User: The target is the plasmid stabilisation system protein: MYLVELMPKAIKDLKNIPKPQARKIVDKIQVLENGLTGNIKKLTNFSPEYRLRIGNYRVLFEIEDHTILIYRVLHRKTAYTQR

The starting antibody Fv, with its heavy chain (HC) and light chain (LC) each numbered sequentially, is: VH: EVQLVESGGGLVQPGGSLRLSCAASGFPMLIHQMNWVRQAPGKGLEWVGEILNFVGDYTTHYAESVKGRFTISRDDSKNSLYLQMNSLKTEDTAVYYCARYVAIKRRPDAYAPSLYPWGQGTTVTVSS VL: DIVMTQTPLSLSVTPGQPASISCKSSQSLLDSDGLTQLNWVLQKPGQSPQRLIYEISNRASGVPDRFSGSGSGTDFTLKISRVEAEDVGVYYCMQLVSLITFGQGTKLEIK

Structure prediction before any mutation:
């Protein structure tokens, strides 16, 4: 069981995404509280260290103890450009 | 553990007002739609209303029986949900529950809704 | 609003015997993703409601497999294969395809 927390930039990212896609993304983020399920990849030499794939979007997060910290929600074209 | 705790119930006269609170713990309320459900003594469950999350612009919807008299609000920074009840009637006498709307994965891009958790309830009695 | 109608409203069952509760909706509960938004909720005596079954037939965590749900469209059924004393309470069907509405409830008692 994880506590899921959205950082300010992730909230701002979601507000700039069209509502249908943003709703789908939020639904998938909710599921993380029950475990690391879905299309998740641990990124080597990246910060944030984890990526959840949702269609054309990427949710970038870290895990600290039992807390999942959602840092960004970016379109795949911009998710990894310029760290 | 995910938990909801209601408070603010009490005895109030018809025409009066009362504000209920629902404190969430173990999850960020910010990303969830929230609901109020009530149960009159000896009666079944009745949905009171909902408030969407920030993606849904905090839009509210109400049962016809309370529309115009009740207002749902939330403060995501305090992980708290509220029900402002005005112009109370004797038929508003009930136990009031808050409940979290959750999405459960059924297929990669399809999610089934449920209500979990439910709070323990707070009692409102509207009587002369 | 979608009207949810349960039958029977009261049920008295000998322990170990099956029980069946019907729920009918005034319109289809199928959403645009092809999921049917029908839940069952149990309220045990003196307790708050608890989820039992979601999306017609899926048991919530910790719900015994003697509980099963079925149905489609507008007609739904909750079955308990062998009723136990801990199953007493009021069972509600609930739809979530639009503004939430509940059935009237079915009170299950032990004979």
């Amino acid at each position: 069981m994880y506590l899921v927390e959205l950082m300010p930039k992730a909230i701002k990212d979601l507000k700039n995404i069209p509502k249908p896609q943003a709703r789908k993304i939020v639904d998938k983020i909710q599921v993380l509280e029950n475990g690391l399920t879905g299309n998740i990849k641990k990124l080597t030499n990246f910060s944030p260290e984890y990526r959840l794939r949702i269609g054309n979007y990427r949710v970038l997060f870290e895990i600290e103890d039992h807390t999942i910290l959602i840092y960004r929600v970016l379109h795949r074209k911009t998710a990894y450009t310029q760290r | 553990e995910v938990q909801l705790v209601e408070s603010g119930g009490g005895l109030v006269q018809p025409g009066g007002s009362l504000r209920l609170s629902c404190a969430a713990s173990g999850f960020p309320m910010l990303i969830h739609q929230m609901n109020w459900v009530r149960q009159a003594p000896g009666k079944g469950l009745e949905w009171v209303g909902e408030i969407l999350n920030f993606v849904g612009d905090y839009t509210t919807h109400y049962a016809e029986s309370v529309k115009g008299r009740f207002t749902i609000s939330r403060d995501d920074s305090k992980n708290s949900l509220y029900l402002q009840m005005n112009s109370l009637k004797t038929e508003d006498t009930a136990v009031y529950y808050c409940a979290r709307y959750v999405a459960i994965k059924r297929r990669p891009d399809a999610y089934a809704p449920s209500l979990y958790p439910w709070g323990q309830g707070t009692t409102v009695t509207v009587s002369s | 609003d979608i009207v949810m109608t349960q039958t029977p409203l009261s049920l008295s069952v000998t322990p170990g015997q099956p029980a069946s509760i019907s729920c009918k909706s005034s319109q289809s509960l199928l959403d645009s993703d092809g999921l049917t938004q029908l839940n069952w909720v149990l309220q045990k005596p003196g307790q708050s409601p608890q989820r039992l079954i979601y999306e017609i037939s899926n048991r919530a965590s910790g719900v015994p497999d003697r509980f099963s749900g079925s149905g489609s469209g507008t007609d739904f059924t909750l079955k308990i294969s062998r009723v136990e004393a801990e199953d007493v309470g009021v069972y509600y069907c609930m739809q979530l395809v639009s503004l939430i509405t509940f059935g009237q409830g079915t009170k299950l008692e032990i004979k």

Every structure and every effect on binding discussed here is computed rather than measured.

I'm deciding whether to order the HC F54M mutant. Is it predicted to bind better or worse than the starting design, our first reference?

Model: Worse; predicted binding drops. HC F54, in CDR-H2, rests against I11, L14 and K15 on a target helix. The mutant cannot be placed reliably on the target, so its contacts are unknown. A flexible methionine probably covers this largely nonpolar patch less well than a flat ring.

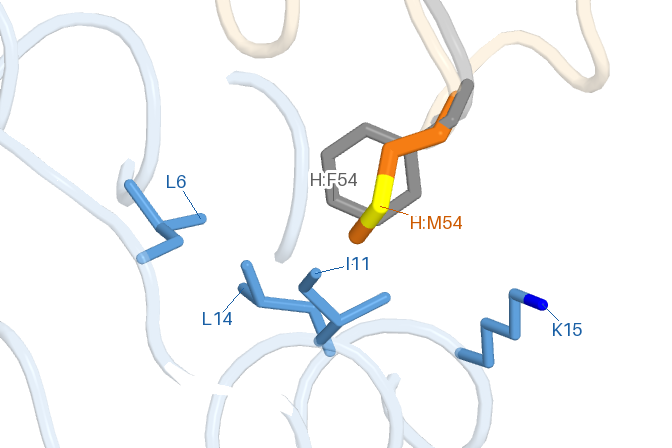
HC F54M near target L6, I11, L14 and K15, with the old side chain in gray, the new one in orange and target residues in blue. Each close-up shows one of several predicted models, with close polar atoms joined by dashes; the text goes by what most predictions agree on, which may be fewer bonds.

User: What's the verdict on HC R100H?

Model: Unfavourable, with weaker predicted binding. HC R100, in CDR-H3, forms a salt bridge with target E33, whereas the mutant has no dependable pose. Histidine is shorter and mostly uncharged, so it likely cannot keep that pairing.

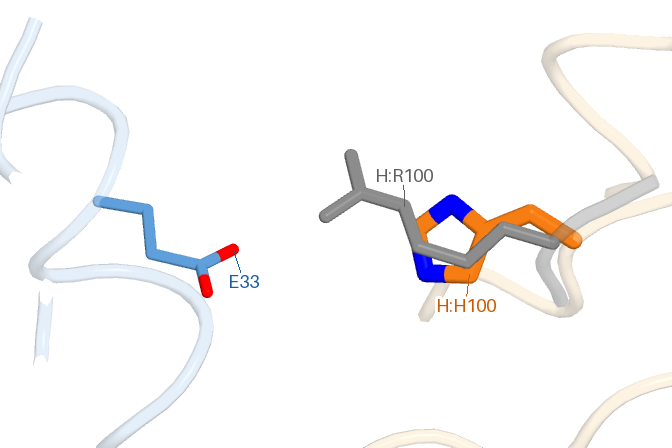
HC R100H beside target E33.

User: Does HC D109Y bring about stronger modelled binding than the reference?

Model: No, modelled binding weakens. HC D109, in CDR-H3, makes a salt bridge to target K28, and with tyrosine there the complex becomes uncertain. Either the lost charge or the bulky ring could be responsible.

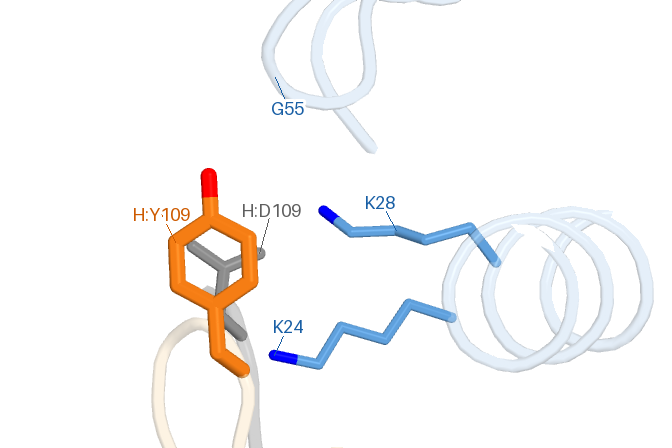
HC D109Y with target K24, K28 and G55.

User: Should I expect HC L30Y together with HC V55I to boost binding?

Model: No, expect a decline. HC L30, in CDR-H1, lies against target L6 and I11, while HC V55, in CDR-H2, meets target A22 and R23. Both replacements are larger and may crowd the interface, but there is no trustworthy pose to show it, and neither can be blamed alone.

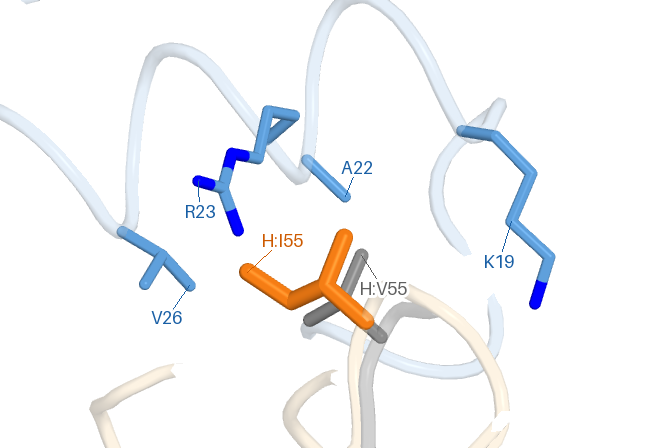
HC V55I, with the mutant laid onto the earlier design's pose, near target K19, A22, R23 and V26.

User: True or false: HC Y111F plus HC P113Y strengthens predicted binding.

Model: True, predicted binding improves greatly, and this double mutant becomes the reference. In CDR-H3, HC F111 keeps the tyrosine's packing against target K28 and V31 and adds D27. HC P113 has no consistent contact, but HC Y113 hydrogen-bonds to target D27.

Elsewhere, HC F54 reaches target L6, HC V55 reaches target V26, and LC D33 gains a salt bridge to target K24, although HC I31 loses its backbone hydrogen bond to target Q30. The Fv seems to settle differently against the target. The new bond to D27 plausibly helps, but the credit belongs to the pair.

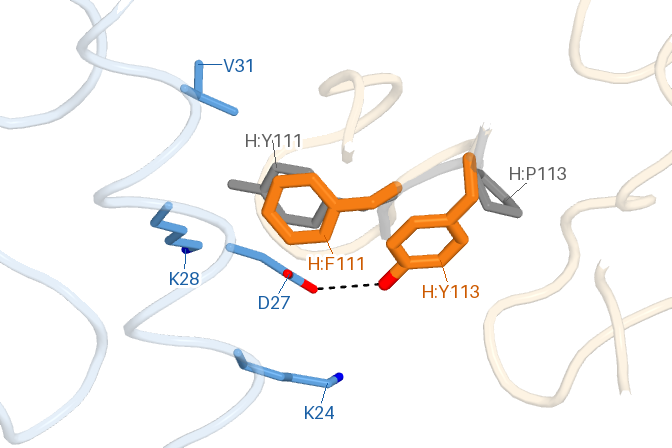
HC Y111F and HC P113Y with target K24, D27, K28 and V31.

User: I'm considering ordering HC P108D. Is it expected to bind better or worse than the new reference?

Model: Neither, the prediction is about the same, so proline stays. Both residues make a backbone hydrogen bond from CDR-H3 to target K28, which may explain why the side chain matters little. The aspartate gains no salt bridge, and HC V55 loses touch with target R23 at no evident cost.

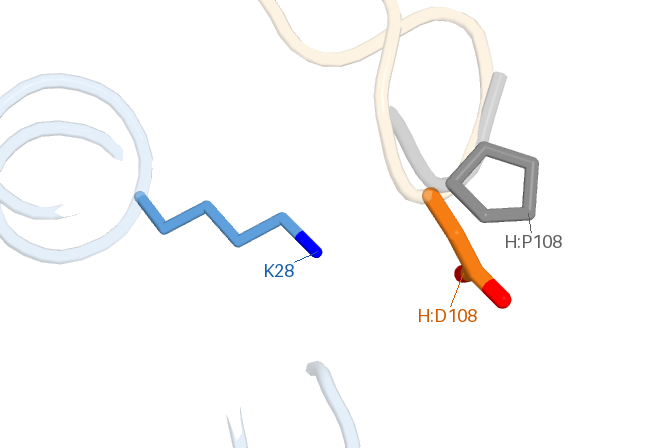
HC P108D beside target K28.

User: What's the verdict on HC I31T?

Model: Neutral. Computed binding is essentially unchanged, and the reference keeps isoleucine. HC I31, in CDR-H1, nestles against target L6, V26 and Q30. Threonine holds the first two and exchanges packing on Q30 for a backbone hydrogen bond to it, perhaps an even trade.

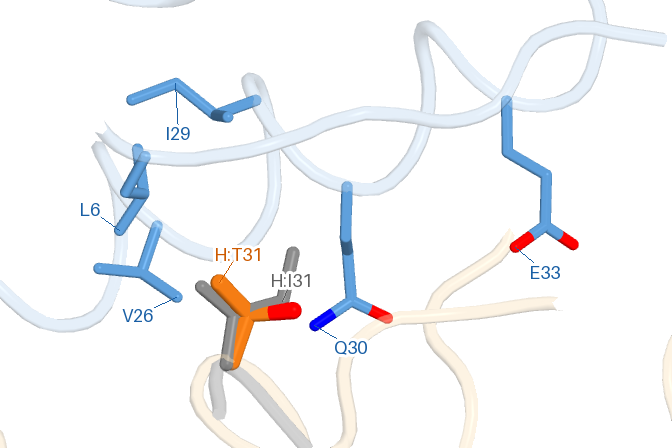
HC I31T among target L6, V26, I29, Q30 and E33.

User: Does HC D109L give stronger predicted binding than the reference?

Model: Yes, stronger binding is predicted, and the mutation is carried forward. The salt bridge to target K28 gives way to packing against target K24 and a backbone hydrogen bond to it. Leucine may suit the nonpolar stem of that lysine. The gain comes even though HC K105 now sits near the like charge of target K28. Since the aspartate is dispensable here, the trouble with HC D109Y may lie in its ring.

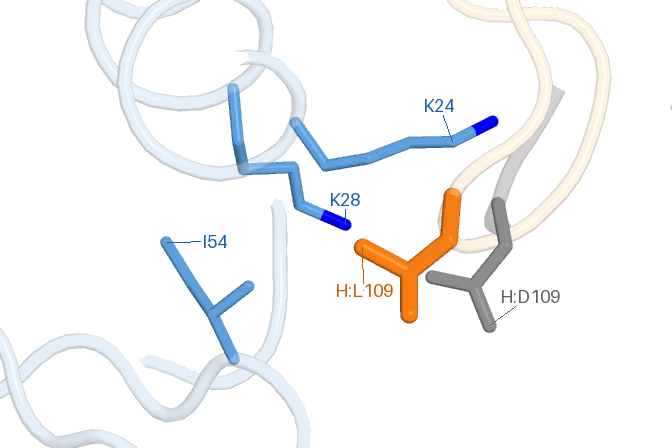
HC D109L with target K24, K28 and I54.

User: Should I expect a boost from HC L109F?

Model: No, expect binding to decline, so leucine stays. Phenylalanine keeps the backbone hydrogen bond to target K24, but its side chain leaves that residue for target I54 and G55. Taken with the tyrosine mutant, this suggests that an aromatic ring fits the position poorly.

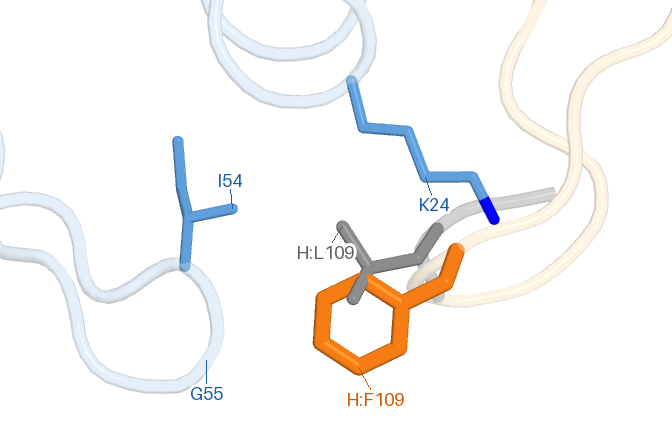
HC L109F with target K24, I54 and G55.

User: True or false: HC K105F strengthens modelled binding.

Model: True, modelled binding improves, making this the reference. HC K105, in CDR-H3, touches target V31 but holds its positive charge close to target K28. Phenylalanine packs against both, likely replacing repulsion with nonpolar contact. In addition, HC P28 gains contact with target V4, HC F111 reaches target K24, and HC I31 recovers its backbone hydrogen bond to target Q30.

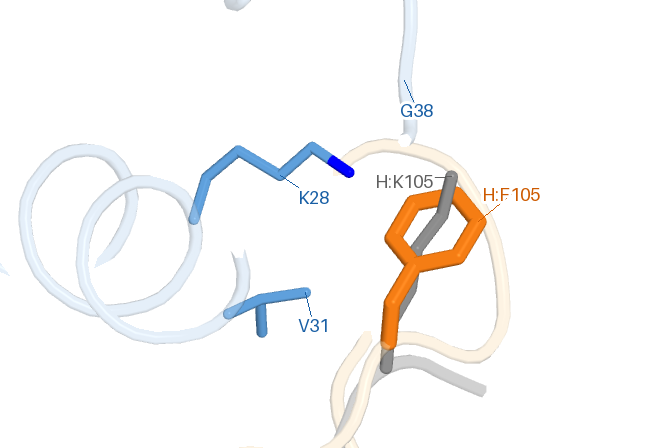
HC K105F near target K28, V31 and G38.

User: If I order HC V55Y, is it predicted to bind better or worse than the reference?

Model: Much worse; predicted binding drops sharply, and valine is retained. HC V55 fits against A22 and V26, a turn apart on a target helix, while tyrosine contacts only A22. The site probably has room for a compact side chain and little more.

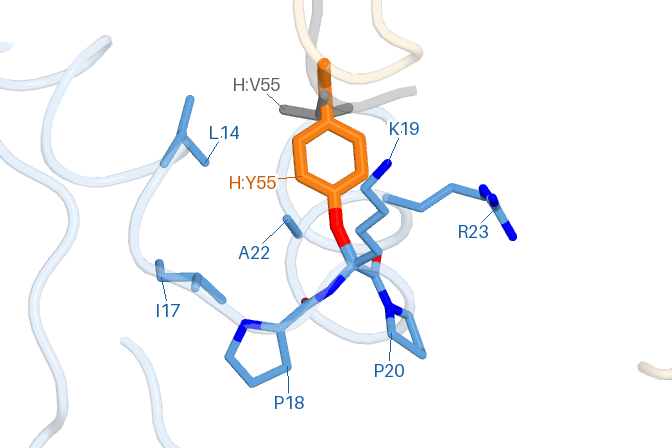
HC V55Y with nearby target residues, including L14, K19, A22 and R23.

User: What's the verdict on HC H32F?

Model: Favourable: computed binding improves, and the mutation joins the reference. Histidine and phenylalanine at this CDR-H1 position both lie against target Q30, so the contacts alone don't explain the gain. A less polar ring may be easier to bury there.

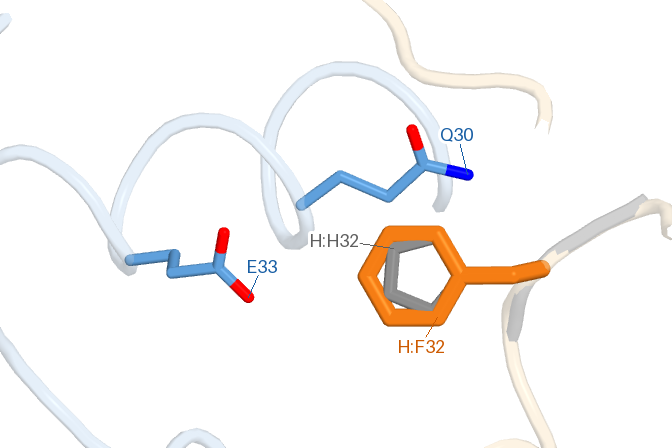
HC H32F beside target Q30 and E33.

User: Does HC F105L lead to stronger predicted binding?

Model: No; predicted binding roughly matches the reference, which keeps phenylalanine. Leucine covers the same target residues, K28 and V31. The advantage over lysine therefore seems to come from being uncharged and nonpolar, with no need for a ring.

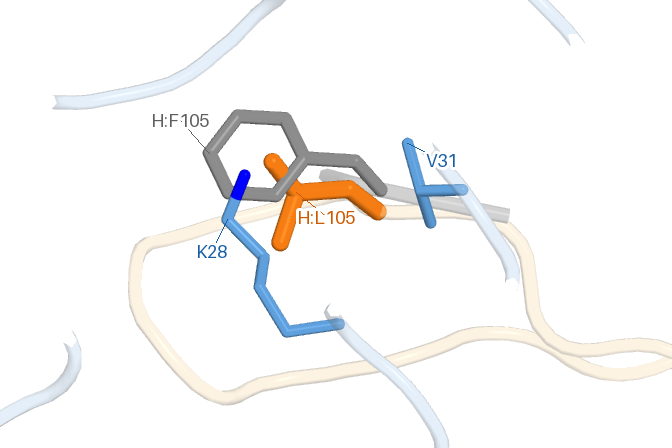
HC F105L with target K28 and V31.

User: Should I expect HC F32L combined with HC I104Q to boost binding?

Model: No, expect a decline; neither is kept. HC L32 still contacts target Q30. In CDR-H3, HC I104 only grazes target V31, and the glutamine only brushes target N34. HC I31 also loses its backbone hydrogen bond to target Q30. That loss may contribute, but the effects of the two mutations can't be separated.

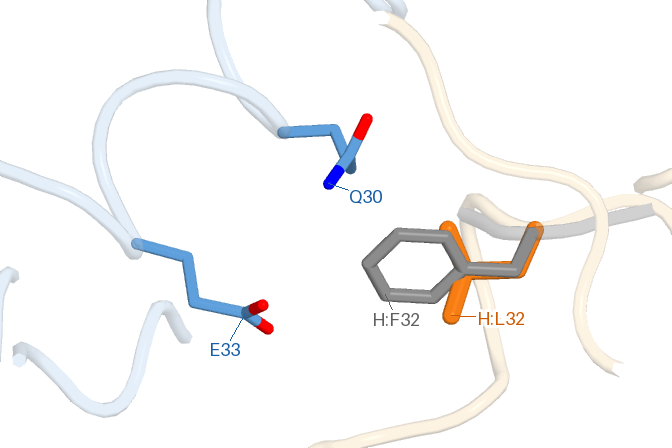
HC F32L beside target Q30 and E33.

User: True or false: HC V102S strengthens computed binding.

Model: False; computed binding is essentially unchanged, and valine stays. Either residue at this CDR-H3 position makes only glancing contact with target Q30, so there is probably little to gain or lose.

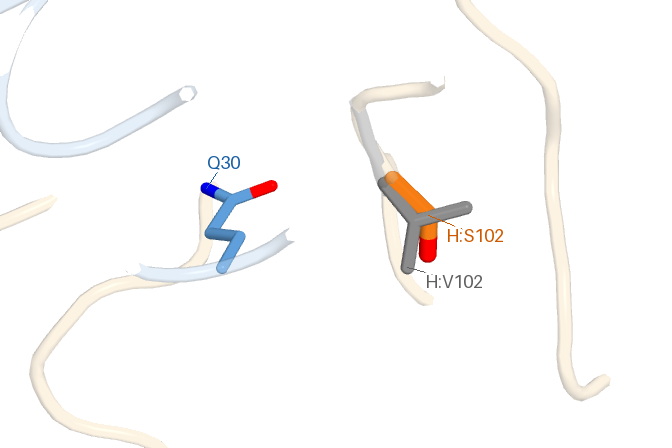
HC V102S near target Q30.

User: Which design ranks highest overall?

Model: The one carrying HC H32F, K105F, D109L, Y111F and P113Y, which is predicted to bind far better than the start and has a confidently modelled interface. Its sequence is: VH: EVQLVESGGGLVQPGGSLRLSCAASGFPMLIFQMNWVRQAPGKGLEWVGEILNFVGDYTTHYAESVKGRFTISRDDSKNSLYLQMNSLKTEDTAVYYCARYVAIFRRPLAFAYSLYPWGQGTTVTVSS VL: DIVMTQTPLSLSVTPGQPASISCKSSQSLLDSDGLTQLNWVLQKPGQSPQRLIYEISNRASGVPDRFSGSGSGTDFTLKISRVEAEDVGVYYCMQLVSLITFGQGTKLEIK

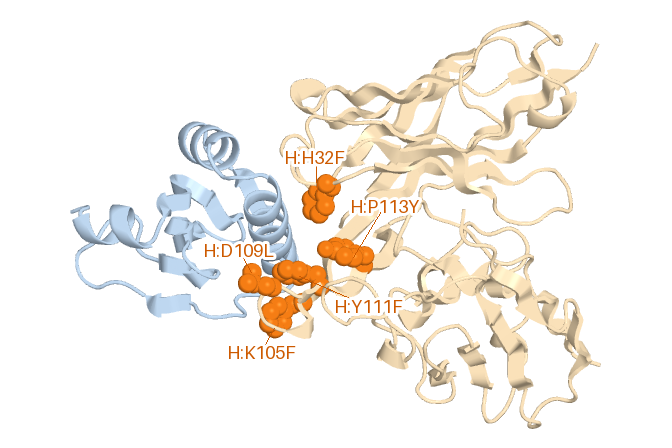
The whole final complex, with the target in pale blue, the binder in pale orange and the side chains that differ from the start as orange spheres.

User: What does this target want from a binder?

Model: The predictions favour broad nonpolar coverage of its helices and neighbouring strand. HC P28 and L30 cover the region of target L3, V4, L6 and I11, and an aromatic HC F54 spans target L6, I11, L14 and K15. A compact HC V55 suits target A22 and V26, while HC I31 and a nonpolar ring at HC 32 meet target Q30.

Around target K24, K28 and V31, they favour hydrophobic CDR-H3 residues despite the lysines' charge: phenylalanine or leucine at HC 105 and leucine at HC 109. HC F111 and Y113 are favoured as a pair, with the tyrosine hydrogen-bonding to target D27. Salt bridges complete the modelled interface, joining HC R100 to target E33, HC D57 to target K19 and LC D33 to target K24, though only the first is probed by a mutation.

HC I31T, V102S and P108D make little predicted difference. The predictions argue against aromatic rings at HC 55 or 109, a positive charge at HC 105 beside target K28, and giving up the ring of HC F54 or the long, charged side chain of HC R100.